Designing a minibinder against the regulatory protein AsnC

The target, AsnC from Alphaproteobacteria (possibly one domain of it): MDDLDLRLISLLRHDGRRSVSELAGDLKVSRATVRSRMEKLVDTGEILGFTAVLRDDWRDLPIRAVTLVVVDGHNTEPVIRSLSAMTEVRAIHSTNGKWDLVLDVATRDLAAFDDALNRIRLIEGITGTETSLLLTTRKGPAVSASEFKDVLG

The starting binder: MSEKEFENAFEIFKYGFKIFYGLSEEEIEELKKIMLEFSKKNGVIFVIDFKDGPVYFPLEPEQ

Folding the sequences together gives this model.
Amino acid sequence: MDDLDLRLISLLRHDGRRSVSELAGDLKVSRATVRSRMEKLVDTGEILGFTAVLRDDWRDLPIRAVTLVVVDGHNTEPVIRSLSAMTEVRAIHSTNGKWDLVLDVATRDLAAFDDALNRIRLIEGITGTETSLLLTTRKGPAVSASEFKDVLG
Amino acid sequence: MSEKEFENAFEIFKYGFKIFYGLSEEEIEELKKIMLEFSKKNGVIFVIDFKDGPVYFPLEPEQ
């Protein structure tokens, strides 16, 4: 991985909403070079995926919760992959401190919620969970730290 | 969010969609139209999953 690759990663981490043209300008390379290097980052495993979360699915999934997760040692990547495969898990955040991950969980009803929590607890590498239902949303930006504090307050 | 912000973000994400899901240019354009219309009303959160964790880029709807 060369200096251009590192600079591209840094720009994407800072603002992944930039255009290819803007990235090319910042990096002082062609658009074709940006595309080629993005493909290289995927091929080498520096980028594992690109996804989009559509916020309107909130309206059809009224049961919302925050689940705190402790993961055994260095096994976070397989756990994250398993959690990412669950449609009920709407967001996964890495944290520092007592917990390793914070999950935004959404389901259509309480039965689906209980099923989702049971499936989470069965993922190999998870050693502890704590879940809190989100009863009232007082401010709605998608910032996990802020959302986490609202649940505990 | 403006249409320009969505289009900028989608330019980056379409390469990921092609690589991971094998979508044709026609399928990509259909996906773009659907996501743009949806995001105007509701917003969207784009996610890049780096090897050391995901990073989130929300696009809020225009008020």

The site spans the target's helical residues between I9 and V42 and its strand from L48 to L54. The binder lays its first helix against the helical region and pairs its first strand with the target's. Structures and outcomes alike are computed, with nothing measured in a lab. Mutations are always in the binder, and each design builds on the template, the best sequence so far.

1. What do E11K/I48S do to the starting binder? They bring a large predicted loss and leave no reliable pose. In the template, helix residue E11 hydrogen-bonds to the backbone of target V20, and strand residue I48 packs against target L12, I47 and F50. Reversing a charge or placing a small polar serine among hydrophobic neighbors could each be costly.

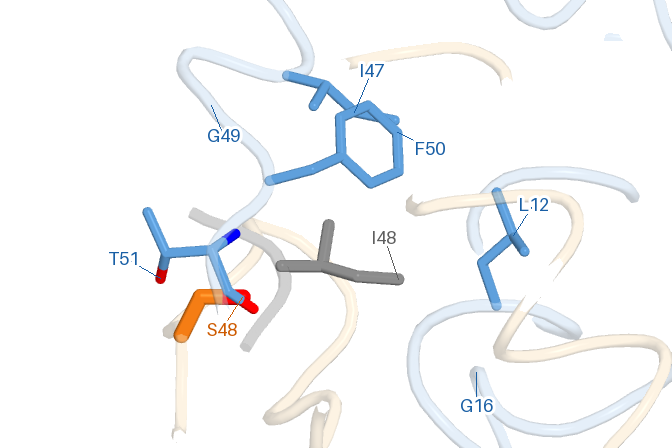
I48S overlaid on the template's pose near target L12, I47 and F50, with the old side chain gray, the new one orange and target residues blue. The close-ups each come from a single predicted structure, whose polar contacts are dashed; some don't hold up in repeat predictions, and the text doesn't count them.

2. How does F50W, in the first strand, fare? It is predicted to weaken binding. Binder F50 lies against target I9, L12, R13 and I47, whereas tryptophan yields no dependable pose. The larger ring may fit this mostly hydrophobic patch poorly.

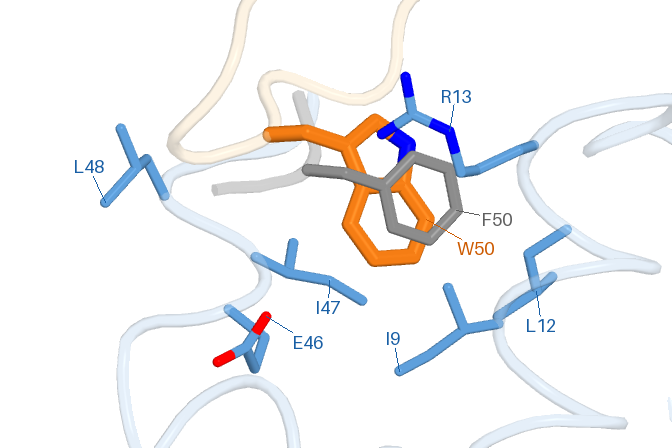
F50W beside target I9, L12, R13 and I47.

3. What about F13H/F50Y? The modelled interaction gets much weaker, and the binder's placement becomes uncertain. Its helix residue F13 had packed against the target's F50. Both mutations add polarity to rings making nonpolar contacts, so either could be responsible.

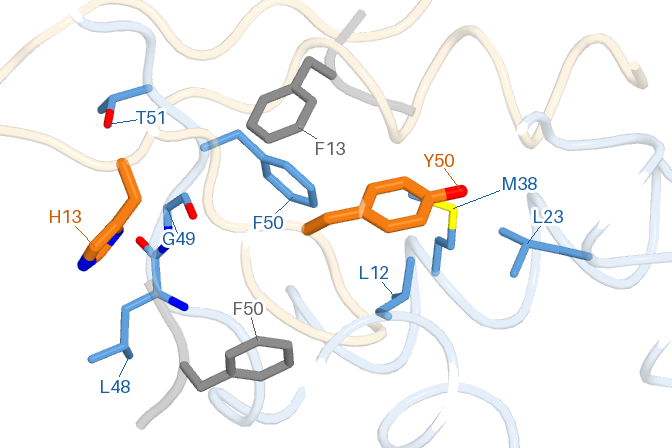
F13H/F50Y overlaid on the template's pose near target L12, M38 and F50.

4. What follows from G16L/F50Q? This design is expected to be a weaker binder, with no trustworthy pose. Binder G16, in the first helix, only grazes target F50, and leucine may lack room there. Glutamine, meanwhile, removes the ring that rested on target I9, L12, R13 and I47.

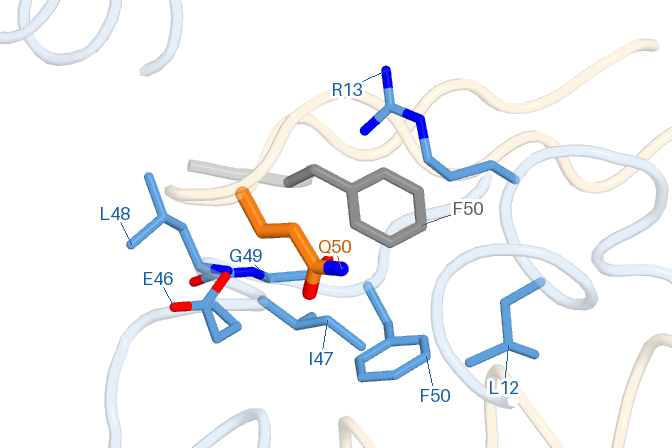
F50Q overlaid on the template's pose near target L12, R13 and I47.

5. What happens with F46L/L59D, one in each strand? Predicted binding is essentially unchanged, and the template stays. Leucine 46 covers target A52 as phenylalanine did, while aspartate 59 gives up leucine's contact with target R17. Binder D52 also loses its salt bridge to target R13, though new packing on target L48 and R13 may compensate.

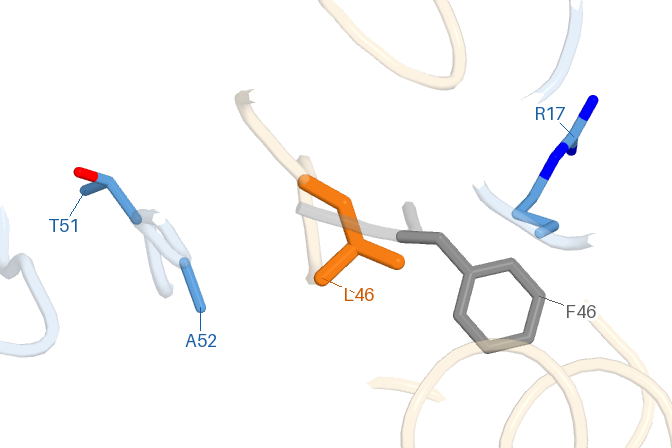
F46L with target R17, T51 and A52.

6. And F20Q/M35L, one in each helix? The pair gives a predicted gain and becomes the template. Binder F20 packed against target V42, L48, G49 and F50; glutamine keeps the G49 contact and hydrogen-bonds to the F50 backbone. Leucine 35 settles onto target A52, which methionine only brushed. Either change could supply the benefit.

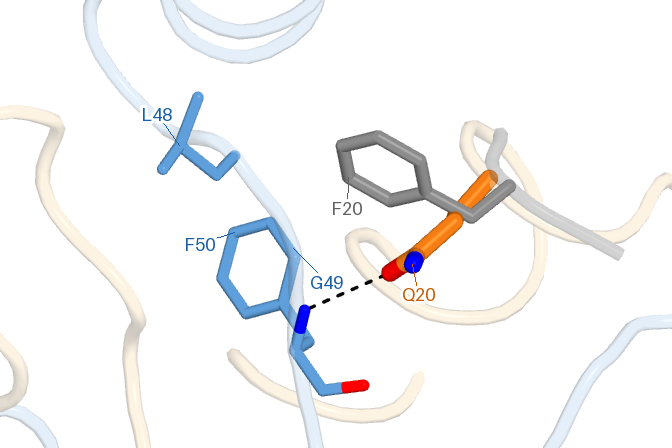
F20Q near target L48, G49 and F50, with the old binder overlaid on the new pose.

7. How do two tyrosines, F38Y/F50Y, perform? They are predicted to impair binding severely, and no pose is convincing. Binder F38, in the second helix, had rested on target L54 and D56. Burying a hydroxyl without a partner could hurt at either position, and F50Y is untested alone.

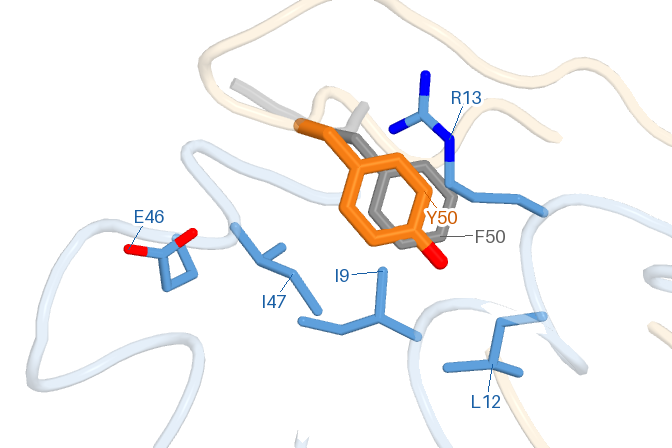
F50Y among target I9, L12, R13 and I47.

8. What comes of A9Y/I45V? The modelled interaction gets weaker. Tyrosine 9 packs on target G16 and R17 but loses alanine's backbone hydrogen bond to R17, and binder E11 lets go of target V20. Valine 45 keeps the strand pairing with target V53, while its side chain meets R55 instead of W58. The bulky tyrosine may displace the first helix, though valine could contribute too.

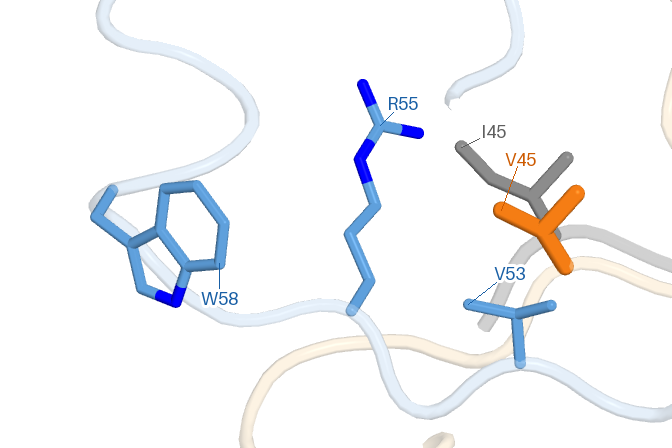
I45V beside target V53, R55 and W58.

9. Do D52Q/F57L make a difference? They produce a predicted loss. Neutral glutamine in the binder's loop cannot keep aspartate's salt bridge to target R13. Leucine in the second strand retains target G16 and R17 but loses D15. Since design 5 tolerated losing that salt bridge, the smaller side chain at 57 may be part of the cost.

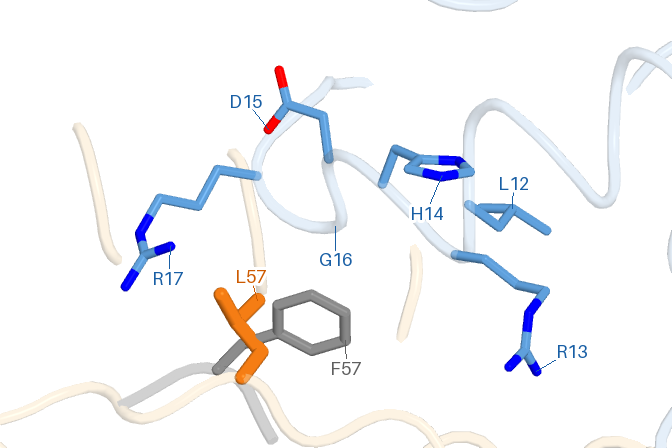
F57L near target R13, D15, G16 and R17.

10. What is the effect of G16I/D52W? A much weaker binder is expected, and its pose is unresolved. Binder G16 sits just within reach of target M38 and F50, where branched isoleucine may crowd the interface. Tryptophan also puts a bulky neutral ring where aspartate paired with target R13.

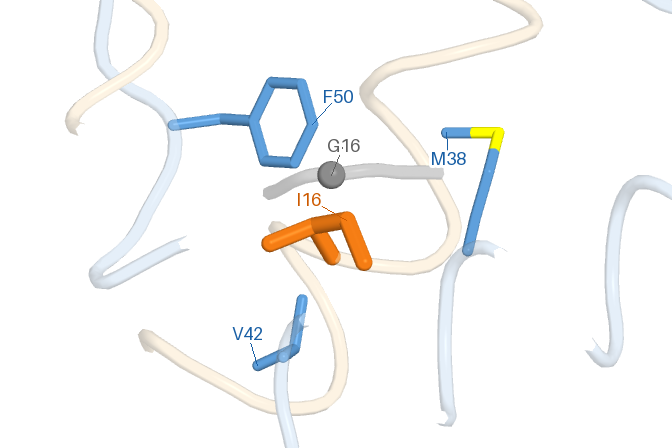
G16I facing target M38, V42 and F50.

11. Where do L35K/I45R lead? They lead to a large predicted loss, without a credible pose. Binder L35 had packed on target A52, and I45 on target W58. Both nonpolar side chains become positively charged, which probably suits these contacts poorly, especially with target R55 nearby.

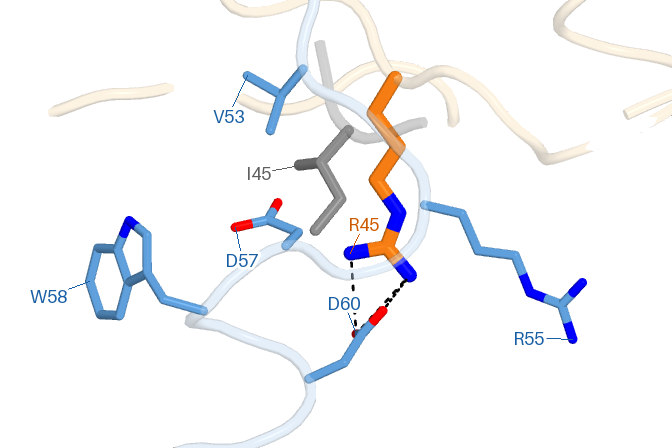
I45R near target V53, R55 and W58.

12. What about I12V/F17L in the first helix? The modelled interaction is about as strong as before, so the template stands. Valine keeps target M38 but loses isoleucine's contacts with S19, V20 and L23. Leucine keeps target F50 but loses T51. Smaller hydrophobic residues seem sufficient here.

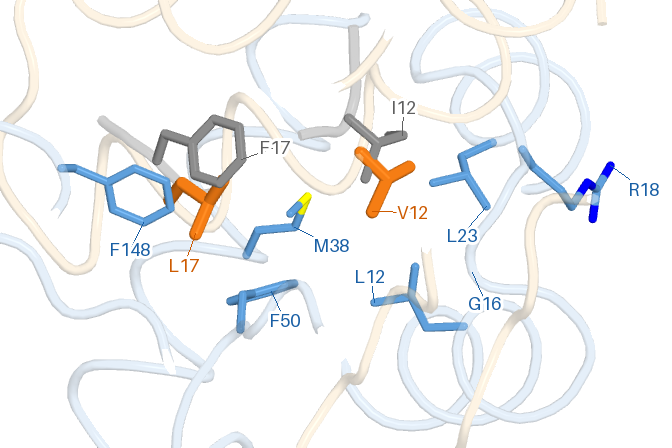
I12V/F17L near target L23, M38 and F50.

13. How do Y15I/I28V turn out? They are predicted to strengthen binding, and both pass into the template. Binder Y15 touched target V20 and R35, hydrogen-bonding to the latter; isoleucine packs on R35 and M38 instead. This nonpolar fit may explain the result. Position 28, in the second helix, has no steady target contact either way, but an indirect effect remains possible.

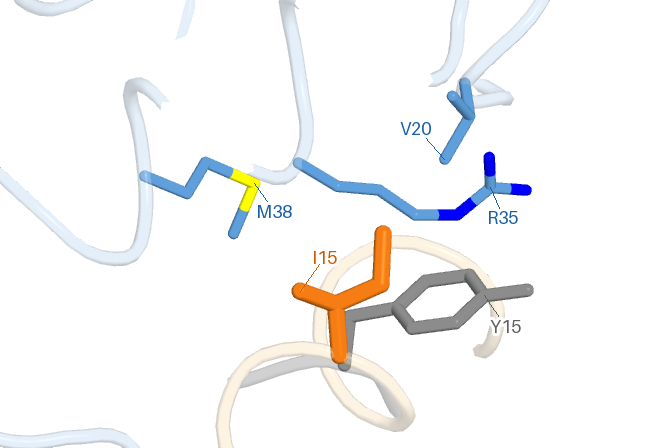
Y15I with target V20, R35 and M38.

14. What do E11I/Q20N do? Predicted binding falls sharply, and no reliable pose emerges. Isoleucine's side chain cannot make glutamate's hydrogen bond to the backbone of target V20. Asparagine is shorter than glutamine and may not reach target G49 and F50. Their separate effects are unknown.

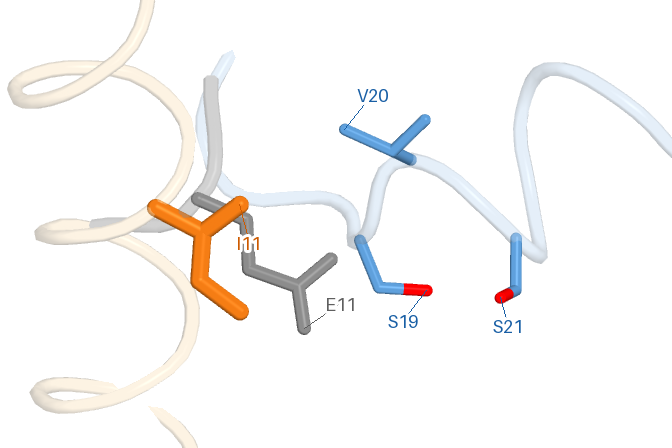
E11I overlaid on the template's pose near target S19, V20 and S21.

15. And S39F, in the second helix? It is predicted to improve binding and joins the template. Neither serine nor phenylalanine steadily touches the target, and binder A9 loses its backbone hydrogen bond to target R17. The contacts do not explain this gain; better packing within the binder is one possibility.

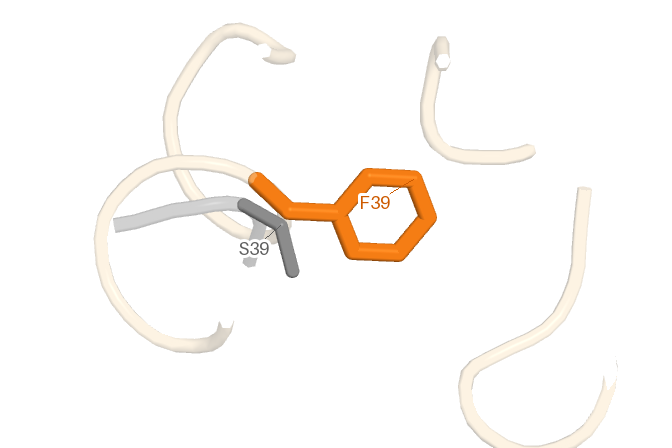
S39F, with no target residue close enough to be drawn.

16. What does Q20M change? Predicted binding stays about level, so Q20 remains. Methionine packs on target V42, L48 and G49, while binder Y21 takes over the hydrogen bond to the backbone of target F50. Glutamine's own hydrogen bond therefore appears replaceable.

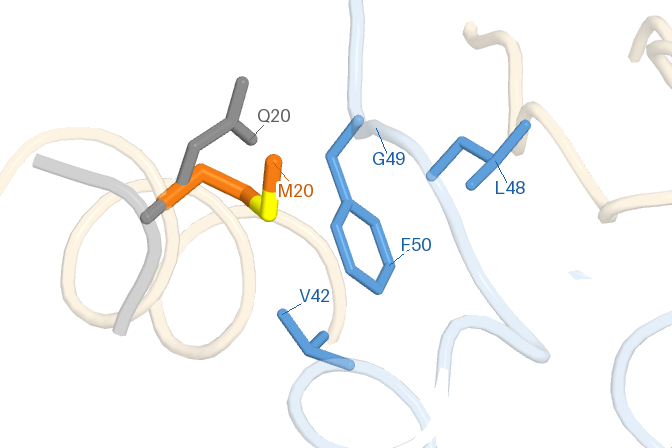
Q20M beside target V42, L48, G49 and F50.

The best design overall is design 15, carrying Y15I/F20Q/I28V/M35L/S39F: MSEKEFENAFEIFKIGFKIQYGLSEEEVEELKKILLEFFKKNGVIFVIDFKDGPVYFPLEPEQ

It has a confidently modelled interface and is expected to be a much stronger binder than the starting sequence.

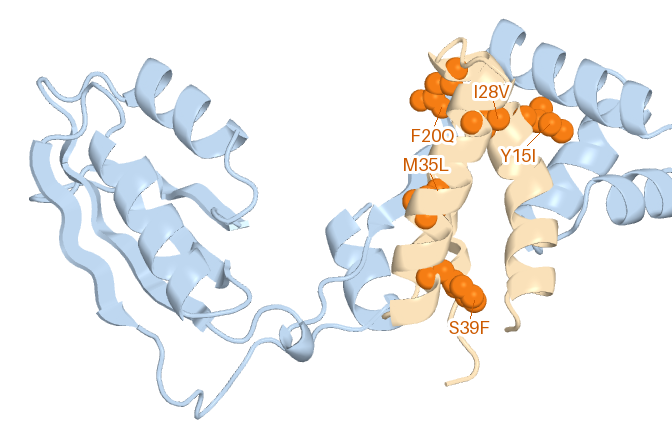
The final complex, with the target pale blue, the binder pale orange and side chains that differ from the start as orange spheres.

What does this target want? The predictions favor a binder strand that pairs through residues 45, 47 and 49 with target V53, T51 and L48/G49, and carries hydrophobic side chains at 45 and 48. Binder F50 is best left on target I9, L12, R13 and I47: every design replacing it brings a predicted loss, though only tryptophan is tested alone.

In the binder's helices, the predictions favor nonpolar residues at 12, 13, 15, 17 and 35, facing target L23, M38, F50 and A52, with smaller ones tolerated at 12 and 17. Position 20 accepts a long, flexible glutamine or methionine. Binder E11 near target V20, F38 on L54, D52 by R13 and F57 on G16 and R17 are worth keeping, as is F39 away from the interface. Judging from paired mutations, the changes to avoid are bulk at 9 or 16, positive charge at 35 or 45, and polar groups in the hydrophobic contacts of 13, 38, 48 and 50.